Side-chain swaps in a minibinder against GX910_06695

A lone arginine, carried on a target helix, stood out in a binding site otherwise built from strands and loops. The target was the putative regulatory protein GX910_06695 from Bacillota, or possibly one domain of it, and the binder was a 68-residue miniprotein. Nothing was measured at the bench: all structures and binding effects were predicted by computation.

Target sequence: MDYEMIAIGYGNYIAKARVIAVVTADSAPARRMIQDARDRASLIDATGGRKTRAVIVMDSDHVILSAMKPDAITAVPDCAESYTEDGDVG

Starting binder: SDNEKIVALVAKVLGRRFESREEIRAALADYAREMGVSDAILDRAVDVVEENQRRGYPGLIINLPPPQ

Computed backbone of the complex, before any changes:
């Protein structure tokens, strides 16, 4: 299986297919995720020593910290607010 | 870019464990040929796989040195 890789700064790349969530580092869920991951030794610091801006949860229960903002990691597509109204007869 | 090619190669074997550098190189050889990358890029990808495995990271993350 080919993995599409996402750059998360400082030469670090993660497998897109294995990402569960990317959240801001200053949210209550992010703080809990970081604390829990630290307690079980599953925290990976990819910030290069800079301020953490994103918390990335992997399907292996690892948590990865990045200094890139979540939007930069996920590369928002042009149709980010697309609500599709069903009703067109094509 | 060379780093993009190295990452693409390493991603082909992400999560696999190897017992020797020779095994890593053999696993990447067909992919390197298909991608048309040089032996130098292949050697760098082998180094990255070795180091990731040595550090104990599961198949989640690839770390490369920054570009020159």
């Amino acid at each position: 299986m080919d993995y599409e890789m996402i750059a998360i700064g400082y030469g670090n790349y993660i497998a897109k297919a294995r990402v569960i969530a990317v959240v801001t580092a200053d949210s209550a869920p992010a703080r809990r995720m970081i604390q829990d991951a630290r307690d079980r030794a599953s925290l990976i610091d990819a910030t290069g020593g800079r301020k953490t801006r994103a918390v990335i949860v992997m399907d292996s229960d690892h948590v990865i910290l990045s200094a890139m903002k979540p939007d930069a990691i996920t590369a928002v597509p042009d149709c980010a607010e697309s609500y599709t109204e069903d009703g067109d007869v094509g | 870019s060379d780093n993009e090619k190295i990452v693409a190669l390493v991603a082909k074997v992400l999560g696999r464990r190897f017992e020797s550098r020779e095994e890593i190189r053999a696993a990447l050889a067909d992919y390197a040929r298909e991608m048309g990358v040089s032996d130098a890029i292949l050697d760098r990808a082998v180094d990255v796989v070795e180091e990731n495995q040595r550090r104990g990271y599961p198949g989640l993350i690839i770390n490369l040195p920054p570009p020159q």

In the starting model, binder Leu60, Ile62 and Leu64 paired backbone to backbone with target Ala15, Tyr13 and Gly11. The backbone of binder Gly59 hydrogen-bonded to the arginine, Arg18, while the binder's first helix covered target Met5 and Tyr13. Each variant was made from the running best and compared with it, and every swap was in the binder.

1. Lys12 to Leu with Asn63 to Ser was predicted to diminish binding. The lysine, on the first helix, had formed a salt bridge with target Asp2, and the asparagine, on the strand, had hydrogen-bonded to target Asn12. Both polar links were at risk, but the variant could not be placed reliably enough to see what remained.

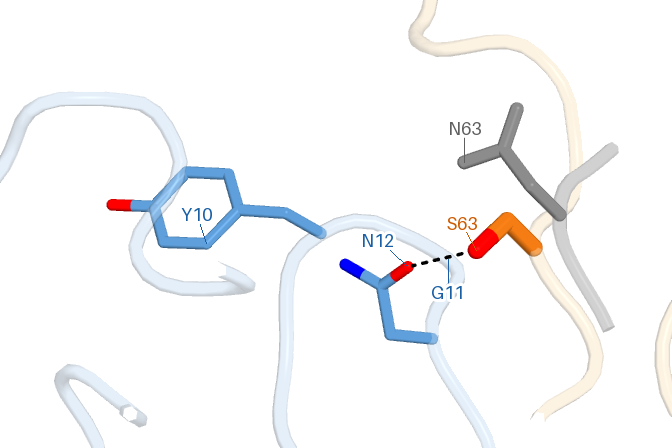
Binder Asn63 to Ser near target Gly11 and Asn12, with the old side chain gray, the new one orange and target residues blue. Throughout, dashed lines are the polar contacts of just the one model drawn; only those that persist from model to model count as bonds in the text.

2. Gly59 to Ala with Leu60 to Arg was computed to be unfavorable. In this loop before the strand, the leucine had rested against target Arg18, Met58 and His62. The new pose was uncertain, though an arginine there may have been repelled by target Arg18.

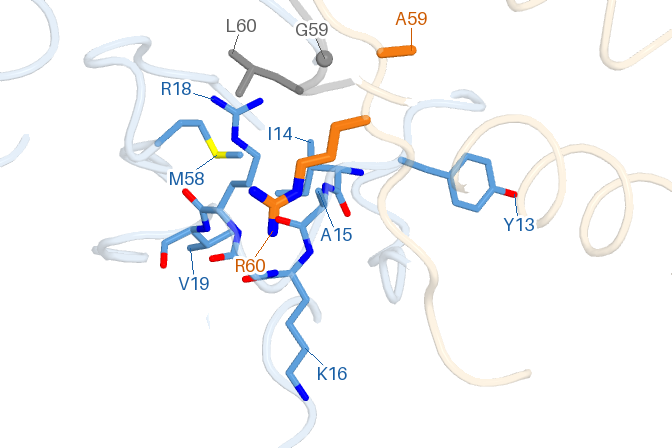
Binder Gly59 to Ala and Leu60 to Arg, laid onto the earlier design's pose, near target Ala15, Arg18 and Met58.

3. With Ala11 to Ile and Ile62 to Leu, predicted affinity fell. Both original residues had touched target Met5, one from the helix and one from the strand. Reshaping both sides of that contact may have crowded the methionine, but no dependable structure showed it.

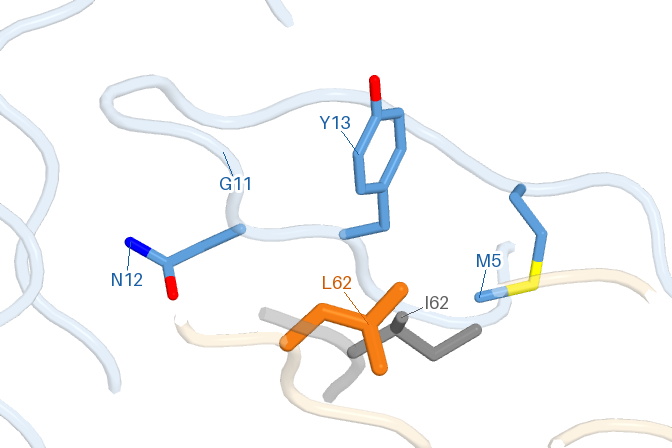
Binder Ile62 to Leu beside target Met5 and Tyr13.

4. Leu14 to Met with Leu60 to Asp was expected to give a weaker binder. Binder Leu14, in the loop after the first helix, had lain against target Tyr3 and Met5. The variant's placement was unresolved; a short, charged aspartate was perhaps a poor substitute for leucine against target Met58.

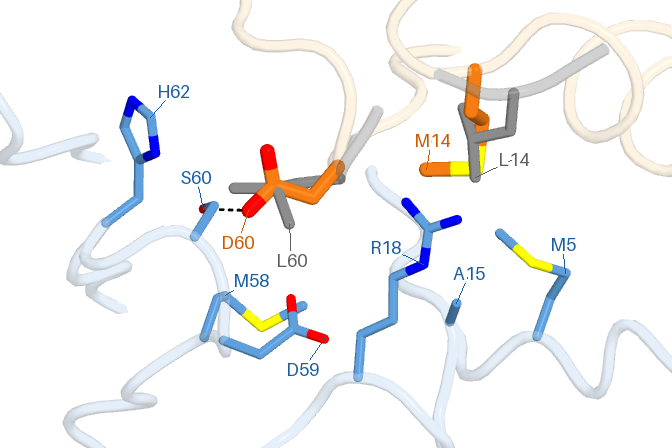
Binder Leu14 to Met and Leu60 to Asp with target Met5, Arg18, Met58 and His62.

5. Leu14 to Ala with Ile61 to Phe was predicted to be deleterious, leaving the starting design as the running best. Binder Ile61 had reached from the strand to target Asn12, Ile14 and Ile44. No trustworthy pose emerged, but alanine probably lacked the reach to cover target Met5 as leucine had.

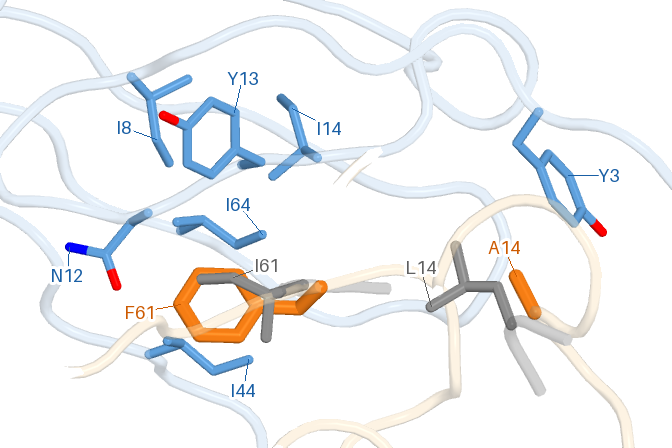
Binder Leu14 to Ala and Ile61 to Phe with target Tyr3, Asn12, Ile14 and Ile44.

6. Leu14 to Met with Gly59 to Asp was predicted to boost binding, and this variant became the running best. The methionine kept contact with target Met5 but left target Tyr3, which binder Ala11 picked up. The aspartate preserved the backbone bond to target Arg18, and binder Ile61 gained target Ile64. Against that, binder Lys12 lost its salt bridge, binder Pro58 its contact with target His62, and binder Leu60 its backbone bond to target Ala15. A negative charge near the arginine may have helped, but these mixed changes did not clearly explain the gain.

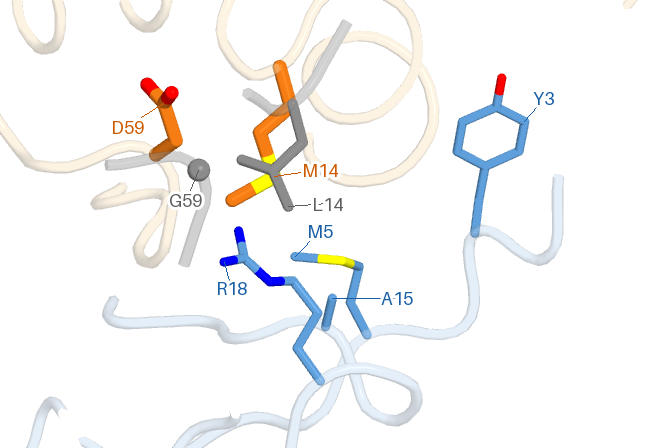
Binder Leu14 to Met and Gly59 to Asp with target Tyr3, Met5, Ala15 and Arg18.

7. With Leu60 to Ile and Ile61 to Phe, predicted affinity rose sharply, and both swaps were carried forward. The isoleucine regained the backbone bond to target Ala15 and lay against target Arg18 and Met58. The phenylalanine kept target Asn12, Ile44 and Ile64 and extended to Ala46, a largely nonpolar patch suited to a broad ring. Nearby, binder Pro58 settled against target Ile44 and His62, and binder Asp59 traded its backbone bond to target Arg18 for a salt bridge. Binder Ala11 left target Tyr3, and binder Asn63 lost a bond to the backbone of target Tyr10. The loop and strand seemed to seat better as a unit. Variant 5 had carried the same phenylalanine, so the accompanying changes evidently mattered.

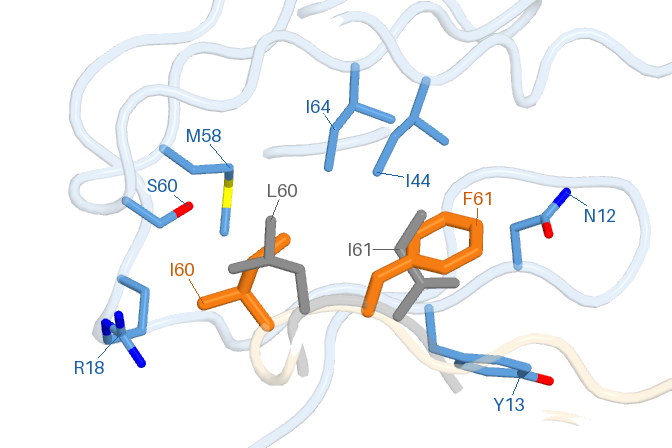
Binder Leu60 to Ile and Ile61 to Phe among target Asn12, Arg18, Ile44, Met58 and Ile64.

8. Val7 to Ile with Leu64 to Asn was computed to be strongly unfavorable. On the helix, isoleucine met target Met5 and Tyr13 as valine had. Just past the strand, however, the asparagine only grazed target Gly11, losing the leucine's backbone bond to it and its contact with target Tyr13. Loosening this end of the pairing was the likelier cause, though the swaps were not tested apart.

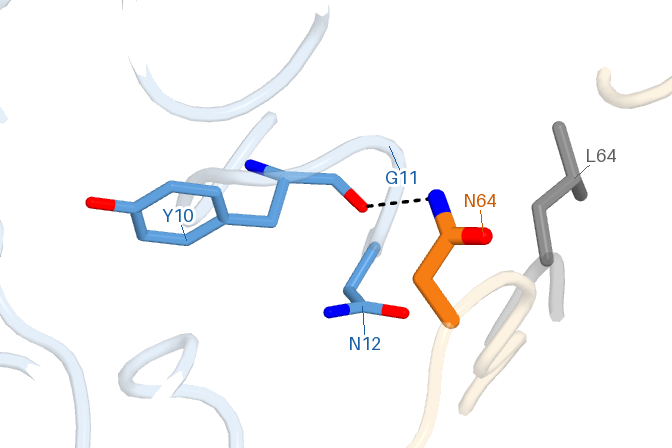
Binder Leu64 to Asn near target Tyr10, Gly11 and Asn12, with the old binder laid onto the new pose.

9. Ala11 to Lys with Pro58 to Ile was expected to make a much weaker binder. The alanine had sat against target Met5 and the proline against target Ile44 and His62. With the new arrangement in doubt, one could only suspect that a long, charged side chain fitted poorly by the methionine, or that the loop missed proline's rigidity.

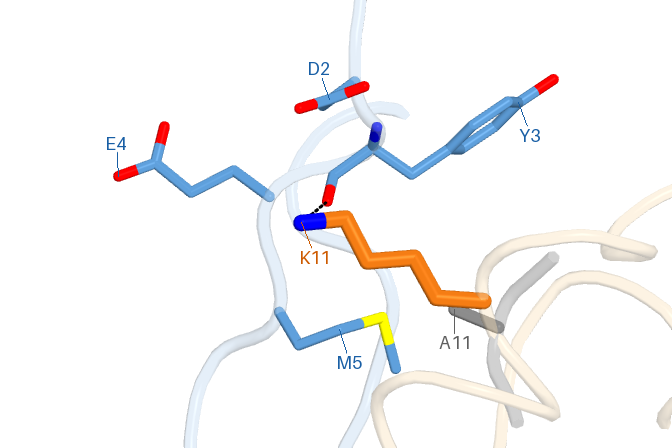
Binder Ala11 to Lys near target Asp2, Tyr3, Glu4 and Met5.

10. Ile60 to Leu with Phe61 to Lys was predicted to diminish binding greatly, and the complex could not be modelled with confidence. The leucine merely restored the starting residue, whereas the lysine put a charge where the ring had covered target Ile44 and Ile64. Burying a charge is costly, which made the lysine the stronger suspect.

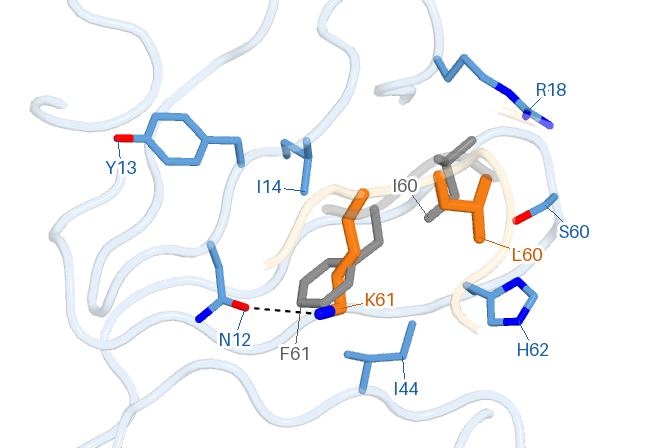
Binder Ile60 to Leu and Phe61 to Lys with target Asn12, Ile14, Arg18 and Ile44.

11. After Asn3 to Thr and Pro58 to Leu, predicted affinity fell steeply. The asparagine, early in the first helix, had only brushed target Tyr13, while the proline had contacted target Ile44 and His62. No reliable pose was found. As in variant 9, a large loss accompanied removal of the proline, suggesting that its ring helped shape the loop.

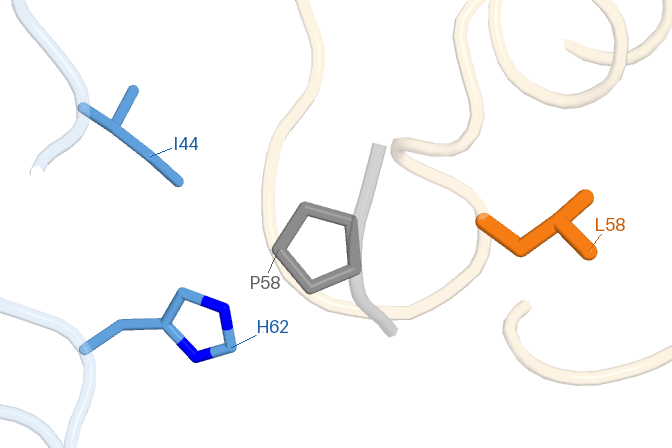
Binder Pro58 to Leu, laid onto the earlier design's pose, beside target Ile44 and His62.

12. Val7 to Leu with Leu64 to Phe was predicted to be highly deleterious. The new leucine still touched target Met5 and Tyr13, and the phenylalanine kept target Tyr13 and the backbone bond to target Gly11, though it no longer nestled against that glycine. Binder Ala11 also lost target Met5. The larger side chains may have nudged the helix away, but such modest changes hardly accounted for the size of the loss.

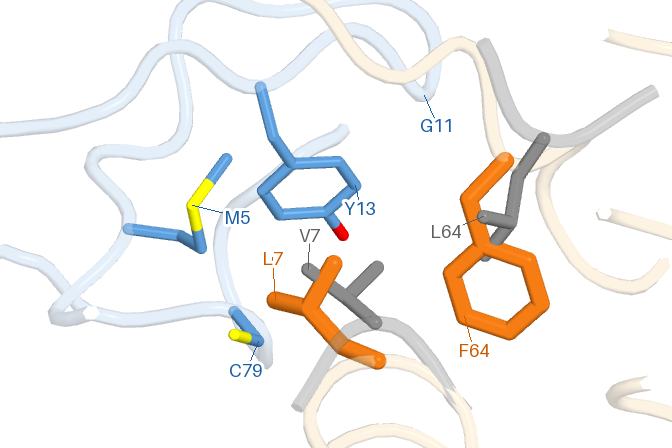
Binder Val7 to Leu and Leu64 to Phe with target Met5, Gly11 and Tyr13.

13. Asn3 to Asp with Ile60 to Asn was computed to be favorable and became the running best. The aspartate, like its predecessor, scarcely reached target Tyr13. The new asparagine retained the backbone bond to target Ala15 and the contacts with target Arg18 and Met58, and added hydrogen bonds to target Asp59 and Ser60. The binder's own Asp59 recovered its backbone bond to target Arg18 alongside the salt bridge. A neutral amide can both donate and accept hydrogen bonds, which plausibly suited this polar target loop, whereas the aspartate of variant 4 may have been repelled by target Asp59. A contribution from binder Asp3 could not be excluded.

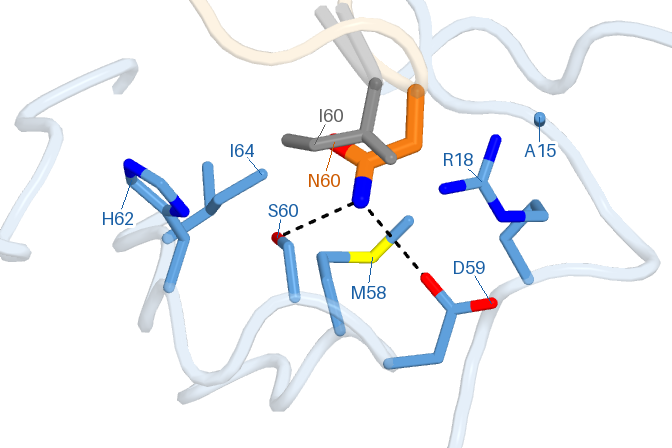
Binder Ile60 to Asn among target Ala15, Arg18, Met58, Asp59 and Ser60.

14. Asp59 to Leu with Phe61 to Val was expected to yield a far weaker binder. Its position on the target was uncertain, but leucine could not replace the salt bridge to target Arg18, and valine offered much less surface than the ring for target Asn12, Ile44 and Ile64. Either could have caused the loss.

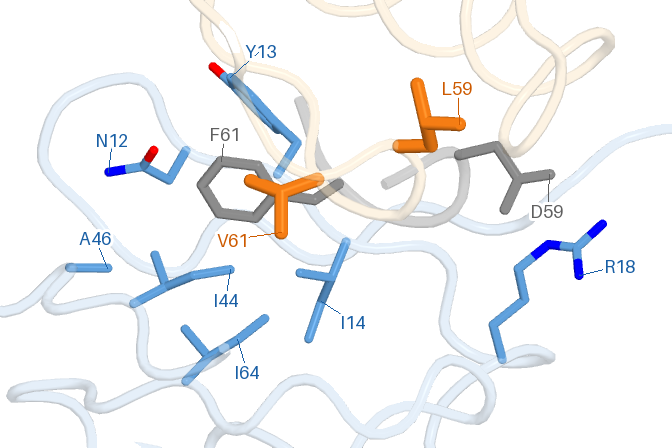
Binder Asp59 to Leu and Phe61 to Val with target Asn12, Arg18, Ile44 and Ile64.

15. With Asp59 to Glu and Asn63 to Thr, predicted affinity fell. The threonine still hydrogen-bonded to target Asn12, and the glutamate kept the salt bridge to target Arg18 but lost the backbone bond. The shorter aspartate may have been better proportioned to hold the arginine both ways at once.

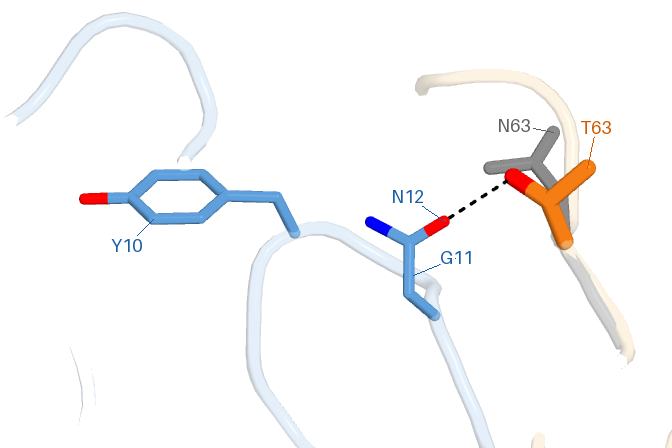
Binder Asn63 to Thr near target Tyr10, Gly11 and Asn12.

16. Lys12 to Met with Ile62 to Phe was computed to be very unfavorable. By then the lysine made only glancing contact with target Met1, whereas the isoleucine touched target Met5 and paired with the backbone of target Tyr13. A bulky ring in the middle of the pairing may not have fitted, though there was no credible pose to check.

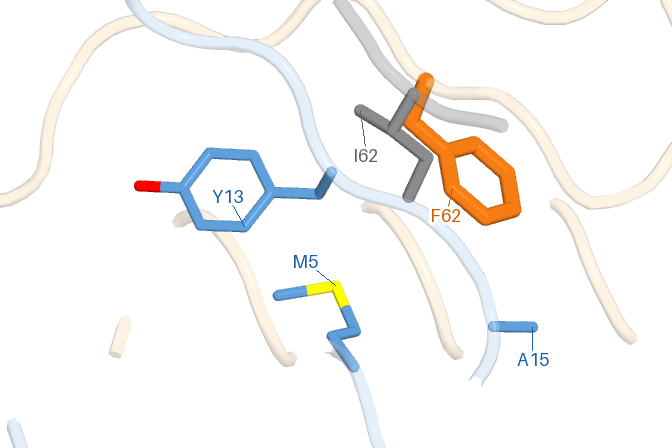
Binder Ile62 to Phe beside target Met5, Tyr13 and Ala15.

17. Ala8 to Gln with Asn60 to His was predicted to diminish binding. Neither residue at binder position 8 made lasting contact with the target. The histidine kept most of the asparagine's contacts and added target His62, but lost the hydrogen bond to target Asp59. Binder Phe61 gained target Ile14 and Ala46, while binder Asp59 lost its backbone bond to target Arg18. The extra packing apparently did not repay the lost polar bonds.

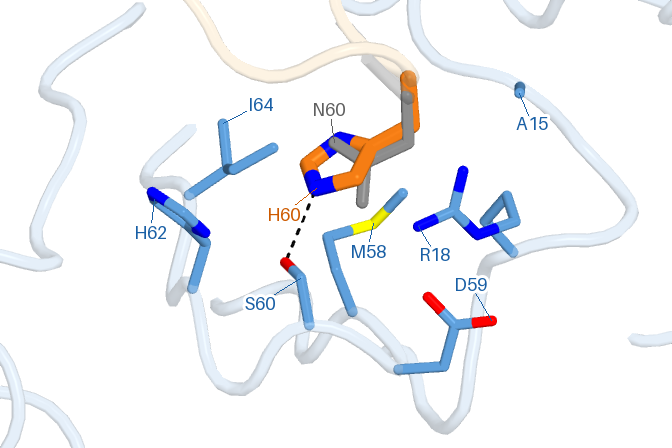
Binder Asn60 to His among target Arg18, Met58, Asp59, Ser60 and His62.

Variant 13 was the best overall, with a confidently modelled interface, and was expected to be a much stronger binder than the starting design. It carried Asn3 to Asp, Leu14 to Met, Gly59 to Asp, Leu60 to Asn and Ile61 to Phe.

Final binder: SDDEKIVALVAKVMGRRFESREEIRAALADYAREMGVSDAILDRAVDVVEENQRRGYPDNFINLPPPQ

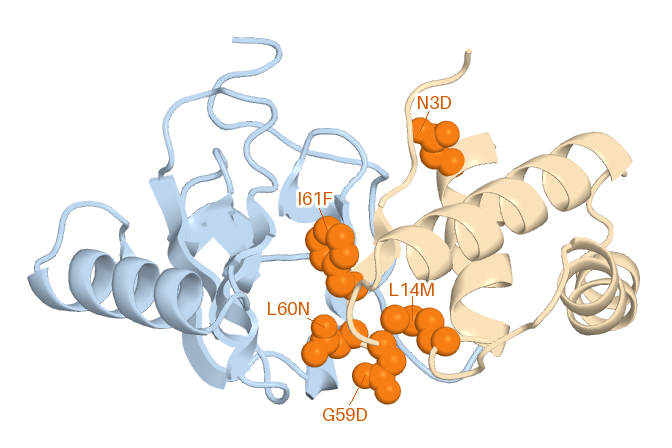
The whole final complex, with the target pale blue, the binder pale orange and the side chains that differ from the start as orange spheres.

Because the swaps came in pairs, preferences at single positions remained inferences. The predictions favored a binder whose positions 60, 62 and 64 paired with the backbone of target Ala15, Tyr13 and Gly11. Along that stretch of the binder they favored proline at 58 against target Ile44 and His62, a short acid at 59 for target Arg18, a neutral amide at 60 for target Asp59 and Ser60, an aromatic ring at 61 over target Ile44 and Ile64, and a hydrogen-bonding asparagine at 63 for target Asn12. Around target Met5 and Tyr13, they favored closely fitted nonpolar side chains, supplied by binder Val7, Ala11, Met14, Ile62 and Leu64. The binder changes to avoid, on these predictions, were losing the proline, placing a charge at 60 or 61, shrinking 14 or 61, making 64 polar, and adding bulk at 7, 11, 62 or 64.